The binder covers a patch of its target made of a helix, a neighboring strand and the loops around them, with exposed hydrophobic side chains and a cluster of arginines. The target is PTS cellobiose transporter subunit IIC from Lactobacillales, or possibly one domain of it.

Target sequence: MNKKCILIVCESGISASLFVSKFIQLHKDQGEDNYIDYASISRVERRLQENQYDVLLLAPQVKKYGEAIGKSIKEAAQTSKIVYIKPEDYNTMNISKINLQVSEVLKDN

The starting minibinder, 90 residues long: GEEEVEEIFEKMPKFSDSPFHAIYRVFKDEILDIVEEAEKDEDLDEIIRKIYKVFSEMKEVLIELNLLTDEIKKLMNELKELVIEKVLKR

Co-folded model of the target and the binder:
């Protein structure tokens, strides 16, 4: 079975480090073997040139860049899916619900 | 500039290992964003506060992940000195 690659995309700030650390811990606790990576919004294009991703997981603050990110995925010749984190889940750090969104998208691979 | 920051991060233990790679990249990207902001922003006091805050948060997260060693503390100090120097020279 192929590992899935998840790219977390946020604007920079304190909440990004907290979210990423909690997401990492959930994956460890569940025994998941996915590759987890991170990009601030200004570095998404570079990350897409460095690796292939199955899912781009967008924090609410970067939802407005979704169309531009979609173009960058196409330009990198990737078929990555975009998952938009709901503001209420992000604000309450409901990582389990967010990971469920990611898992649903990854089932199609 | 960016290459110097990258070089220091590449020396961090487990830098290339998932999932620790992701947390290092959070801080690397934030640091690079602060340096870029300093080139454009007139509010140096705010930039300096952001620098101290990022390094404080990095320390806290690395402690929680049981990654903070004397080697990493040295690398973090090197990185902080580099970032402050770049901000002051802009």
């Amino acid at each position: 079975m192929n590992k899935k690659c998840i790219l977390i995309v946020c604007e920079s700030g304190i909440s990004a480090s907290l979210f990423v650390s909690k997401f990492i811990q959930l994956h460890k606790d569940q025994g998941e073997d996915n590759y987890i990576d991170y990009a601030s919004i200004s570095r998404v294009e570079r990350r897409l040139q460095e690796n292939q991703y199955d899912v781009l997981l967008l924090a609410p603050q970067v939802k407005k860049y979704g169309e531009a990110i979609g173009k960058s995925i196409k330009e990198a010749a990737q078929t990555s899916k975009i998952v938009y984190i709901k503001p209420e889940d992000y604000n309450t750090m409901n990582i389990s619900k967010i990971n469920l969104q990611v898992s649903e998208v990854l089932k199609d691979n | 500039g960016e290459e110097e920051v990258e070089e220091i991060f590449e020396k961090m233990p487990k830098f290339s290992d998932s999932p620790f790679h992701a947390i290092y990249r959070v801080f690397k990207d934030e640091i690079l964003d602060i340096v870029e902001e300093a080139e454009k922003d007139e509010d140096l006091d705010e930039i300096i506060r952001k620098i101290y805050k990022v390094f404080s948060e990095m320390k806290e997260v690395l402690i929680e992940l049981n990654l903070l060693t004397d080697e990493i503390k040295k690398l973090m100090n090197e990185l902080k000195e580099l970032v402050i120097e770049k901000v002051l020279k802009r």

Every structure here is computed, and every verdict on binding is a prediction drawn from the modeled interface, not a measurement. Each round makes swaps in the best binder so far, called the reference.

Q: The first round tries H21N, replacing a histidine that only grazes target Y35 and D37. Would this variant bind more weakly than the reference, or more strongly?

A: More weakly, the prediction says. N21 finds no steady partner, while binder S18 loses its contacts with target Y35 and I36, and binder A22 also leaves I36. The histidine may help seat its neighbors against the strand.

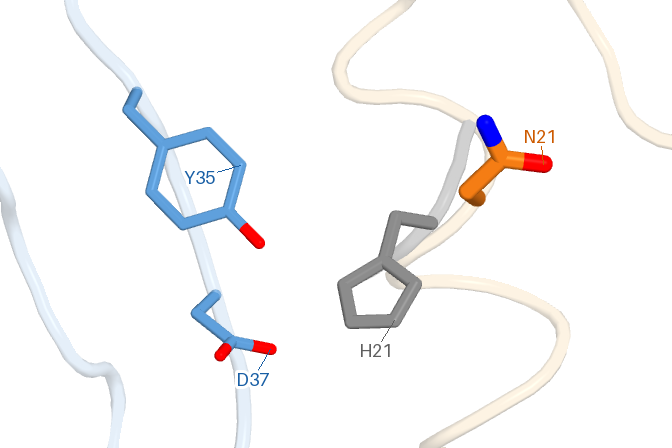
H21N beside target Y35 and D37, with the old side chain gray, the new one orange and the target's residues blue. The close-ups each come from a single predicted structure, whose polar contacts are dashed; the discussion ignores those that don't recur across predictions.

Q: Binder E6, in the first helix, brushes target R46. What is your best estimate: does E6Y strengthen, weaken or preserve binding?

A: It weakens it, by the computed estimate. Tyrosine also only brushes R46, and binder E2 loses its salt bridge to that arginine. Despite some new contacts elsewhere, removing negative charge here seems unhelpful.

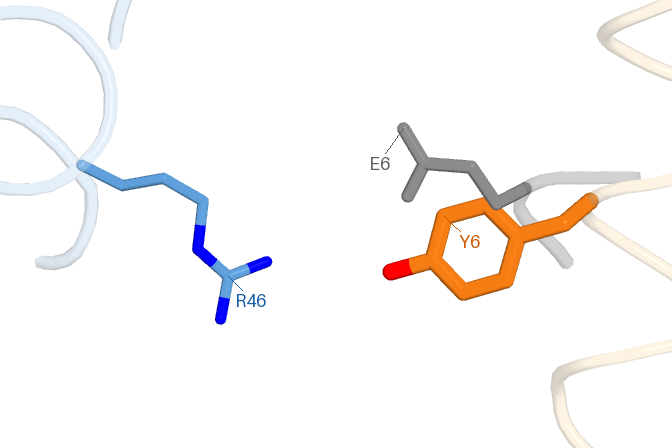
E6Y with target R46.

Q: This round combines E6T, A22G, E36Q and V61F. Binder A22 rests on target I36 and D37, and E36 pairs with target R43, while E6 and V61 skim target R46 and S17. Does the set hurt or help binding?

A: It is predicted to hurt badly. The binder cannot be placed reliably on the target, so there are no contacts to show which swap is responsible.

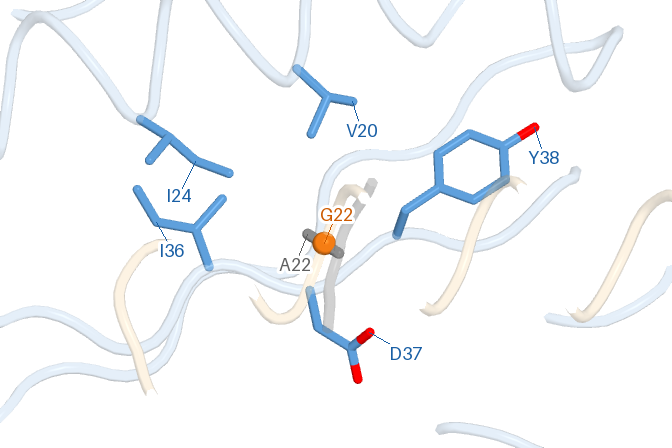
A22G among target V20, I24, I36, D37 and Y38.

Q: Binder D33 forms a salt bridge with target R43, and E57, in the third helix, lies against target I14. If D33W and E57M went in, would the complex be more or less stable?

A: Less stable, as modeled. M57 stays against target I14, but W33 holds on to nothing. The lost salt bridge is a plausible cause, though this round alone cannot separate the swaps.

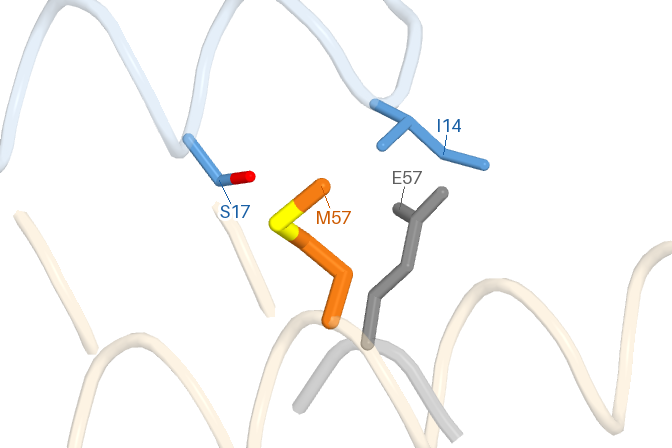
E57M with target I14 and S17.

Q: Binder S18 touches target Y35 and hydrogen-bonds to the backbone of target I36. Binder D29 nestles among target Y38, S40 and R43, making hydrogen bonds there and a salt bridge to target R47. Are S18I and D29T likely to reinforce the interaction?

A: No, they are expected to undermine it severely, and no dependable pose emerges. Isoleucine has no hydroxyl and threonine no charge, so either swap could remove a polar anchor.

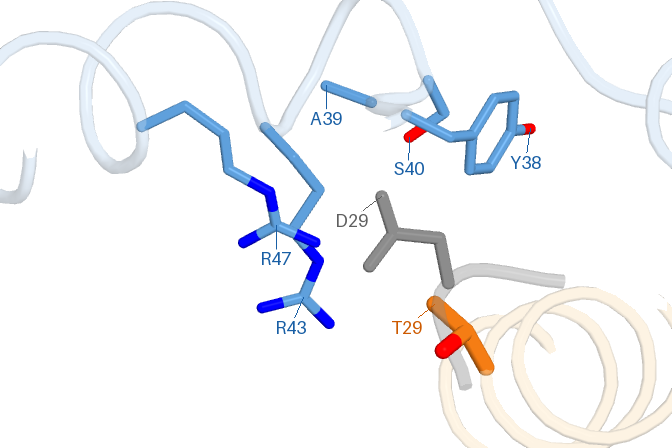
D29T with target Y38, S40, R43 and R47.

Q: Next come I23L, F27N, E36Y and K53V. Binder I23 and F27 both meet target S17, with I23 also on target V20; E36 pairs with target R43, and K53 leans on target I14. Would this variant hurt the binder's grip?

A: Yes, predicted binding falls sharply. The binder's placement becomes uncertain, and the blame cannot be divided among the swaps.

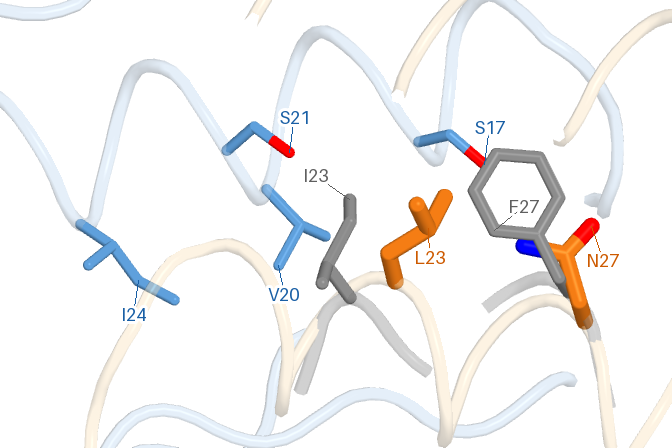
I23L and F27N with target S17, V20, S21 and I24.

Q: F27A alone removes the ring that lies against target S17. Would this variant bind more weakly than the reference, or more strongly?

A: More weakly, by prediction. A27 makes no lasting contact. Binder V61 gains target I14 and S17, but binder S18 and A22 lose contacts along the strand, suggesting that the binder settles differently without the ring's bulk.

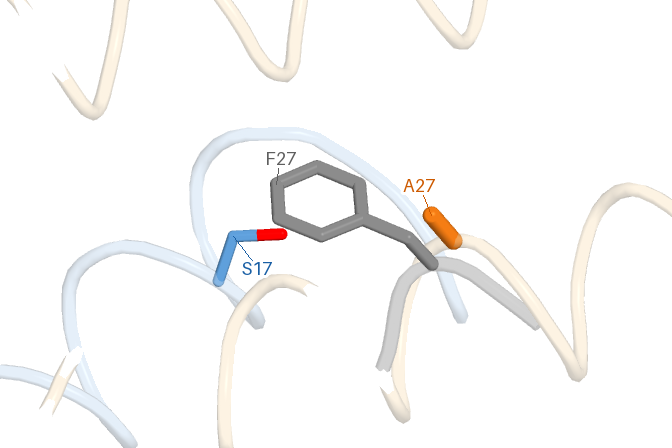
F27A with target S17.

Q: The reference is still the starting design, with E57 against target I14. Would you estimate that E57M by itself strengthens, weakens or preserves binding?

A: It strengthens predicted binding, and this variant becomes the reference. M57 keeps the contact, while binder H21 gains hydrogen bonds to target Y35 and the I36 backbone. Methionine probably suits the hydrophobic isoleucine better than a carboxylate does. The result also points to D33W as the liability in the earlier pair.

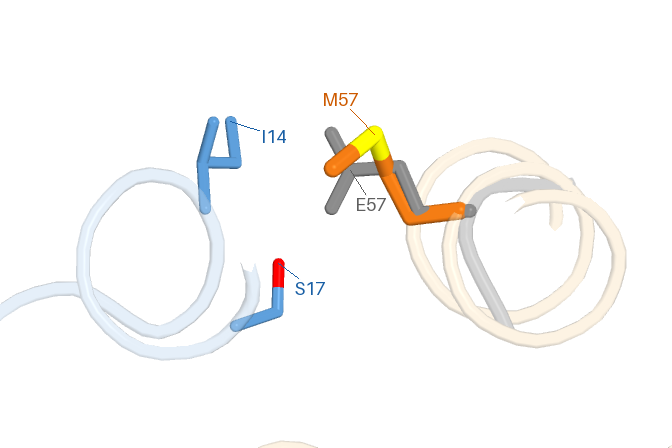
E57M beside target I14 and S17.

Q: Binder I23 now sits on target V20, S21 and I24, and E36 still pairs with target R43. Do I23E and E36Y together hurt or help?

A: They hurt greatly in the prediction, leaving no trustworthy pose. Placing a charge against a hydrophobic patch and giving up a salt bridge could both contribute.

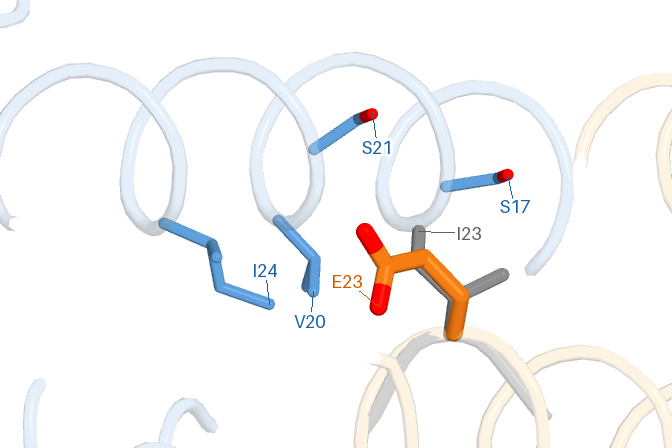
I23E with target S17, V20, S21 and I24.

Q: E2D shortens the glutamate paired with target R46, and I23V trims the isoleucine on target V20, S21 and I24. With both in the binder, would the complex be more or less stable?

A: Less stable, as computed. D2 loses the salt bridge, and V23 keeps only target S21. Both swaps preserve chemical character, so lost reach is the likely problem at one position or both.

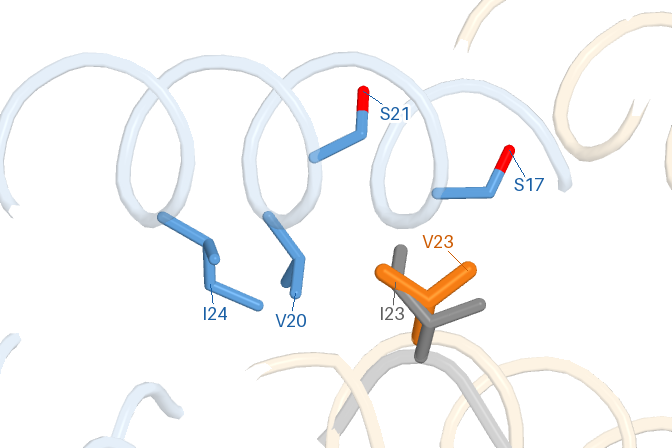
I23V with target S17, V20, S21 and I24.

Q: Binder D33 and E36 each form a salt bridge with target R43. Is the interaction likely to be reinforced by D33Y and E36D?

A: No, it is predicted to be greatly undermined. Neither new residue keeps a steady contact. Tyrosine lacks the charge, and aspartate is presumably too short to reach the arginine from position 36.

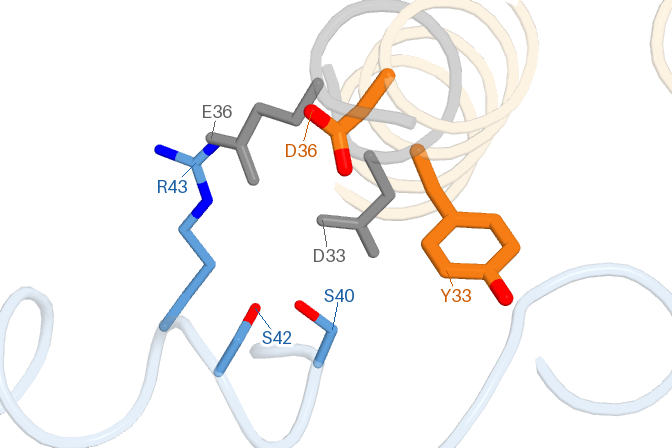
D33Y and E36D with target S40, S42 and R43.

Q: This round brings P19A, R25N, E30Y and L65H. Binder P19 touches target I24 and I36. Binder R25 lies on target Y38 and pairs with target D37 and E50, close to the positive target R47. Binder E30 hydrogen-bonds to the backbone of target G13, and L65 grazes target S21. Would the variant hurt the binder's grip?

A: No, the modeled grip improves, and all four swaps enter the reference. A19 keeps target I24, N25 hydrogen-bonds to target D37, and Y30 covers target G13 and I14. H65 settles against target S21, I24 and Q25, with hydrogen bonds to S21 and target K28. Relief of charge repulsion and broader coverage of the target helix may both help, but no swap is tested alone.

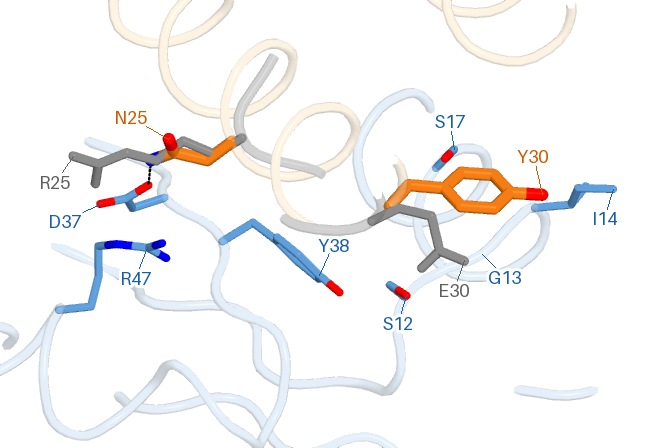
R25N and E30Y with target G13, I14, D37, Y38 and R47.

Q: Binder D29 still lies against target Y38 and R43, hydrogen-bonds to target S40 and pairs with target R47. By your estimate, does D29H strengthen, weaken or preserve binding?

A: It weakens predicted binding by a wide margin. Histidine still touches target Y38 and R43, but the hydrogen bonds and salt bridge disappear. Filling this site is apparently not enough; it seems to need a compact, negatively charged hydrogen-bond acceptor.

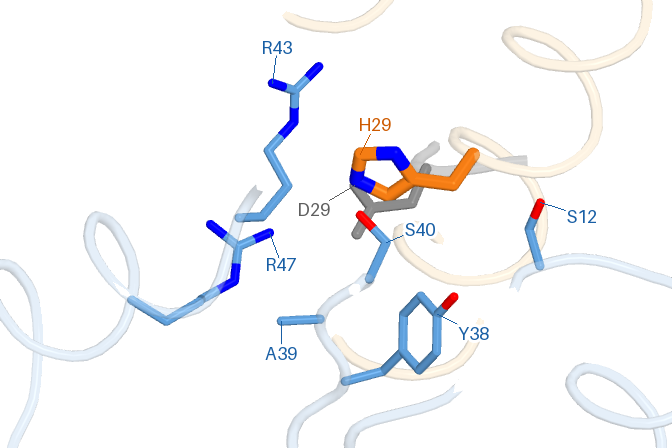
D29H with target Y38, S40, R43 and R47.

Q: In the binder's third helix, V61 and E64 make only glancing contact with target S21. Do V61I and E64F hurt or help binding?

A: They help, according to the prediction, and both carry forward. I61 reaches target S17 and S21, and F64 lies against target Q25. Larger nonpolar side chains probably close a gap between the helices, though their separate shares are unknown.

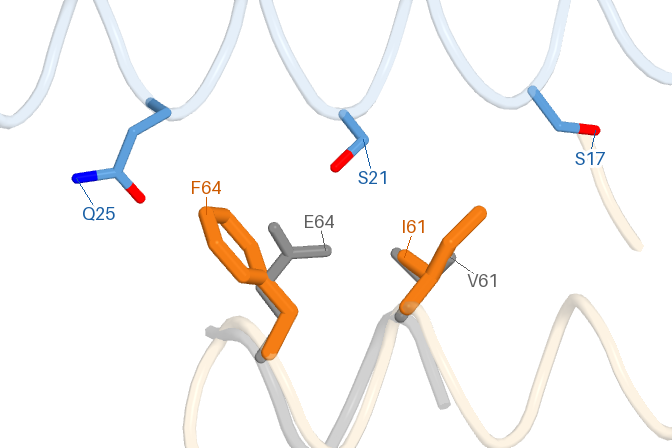
V61I and E64F with target S17, S21 and Q25.

Q: Binder E2 pairs with target R46, while binder A19, H21 and A22 line the target strand from Y35 to D37. If E2Y, A19M, H21R and A22R went in, would the complex be more or less stable?

A: Far less stable, by prediction, with no convincing bound arrangement. Longer side chains may crowd the strand, and tyrosine cannot keep the salt bridge, but neither explanation is isolated.

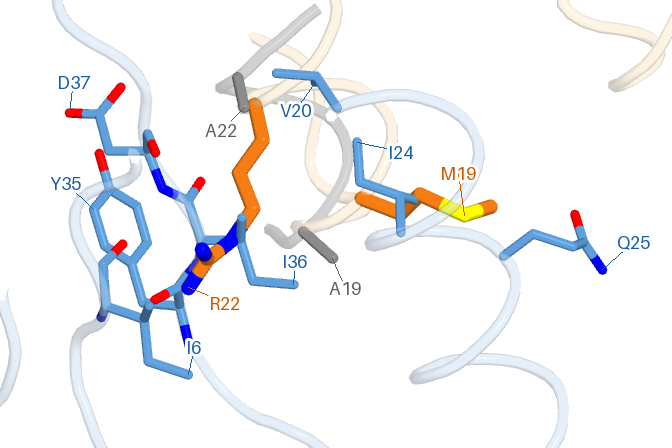
A22R and A19M laid onto the earlier design's pose, near target V20, I24, Y35, I36 and D37.

Q: Binder A22 rests on target I36 and D37, and E81, in the binder's fourth helix, has no regular target partner. Are A22G and E81K likely to reinforce the interaction?

A: Yes, reinforcement is predicted, and both join the reference. G22 makes a backbone-to-backbone hydrogen bond with target I36, and binder A19 makes one with target N34. Binder D17 gains a salt bridge to target K28, while K81 remains without a partner. Losing the methyl group plausibly lets the backbones approach, though an indirect effect of E81K cannot be excluded. A22G also appeared in the third round, whose poor result may reflect its companions or the different reference.

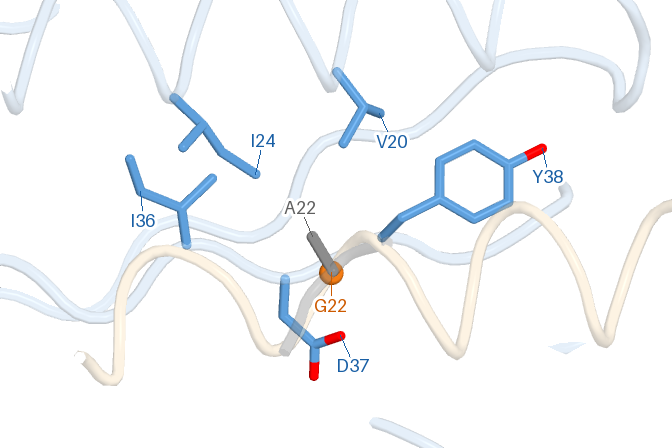
A22G beside target V20, I24, I36, D37 and Y38.

That last reference is the best design overall, with a confidently modeled interface and far better predicted binding than the start. It carries P19A, A22G, R25N, E30Y, E57M, V61I, E64F, L65H and E81K.

Final sequence: GEEEVEEIFEKMPKFSDSAFHGIYNVFKDYILDIVEEAEKDEDLDEIIRKIYKVFSMMKEILIFHNLLTDEIKKLMNELKKLVIEKVLKR

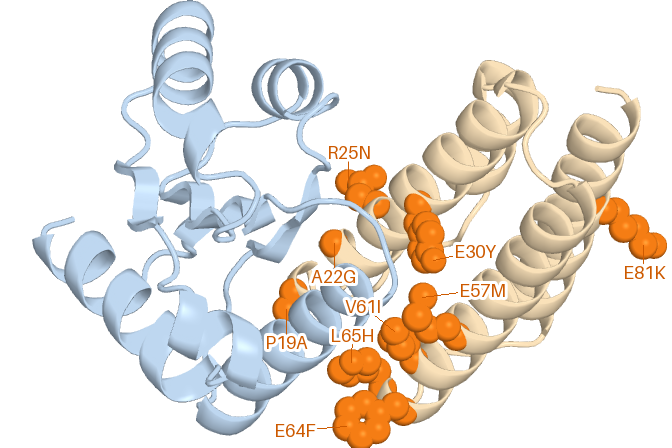
The whole final complex, with the target pale blue, the binder pale orange and side chains that differ from the start as orange spheres.

The predictions favor a binder whose second helix presents acids to the target's arginines. Binder D29 has the clearest support, engaging target S40, R43 and R47, with binder D33 and E6 pairing with target R43 and R46. Along the target strand, they favor small residues at binder positions 19 and 22, histidine at 21 and, as part of a group of swaps, neutral asparagine at 25.

Against the target helix, they favor mostly nonpolar side chains with enough reach: binder I23 and V26 near the middle, Y30 and M57 on target I14, and I61 and F64 toward target S21 and Q25, where binder H65 adds hydrogen bonds. They disfavor removing the acid at 29 or shrinking F27. On the less certain evidence of combined swaps, they also disfavor aromatics at 33, a charged or shorter residue at 23, and bulky side chains facing the strand.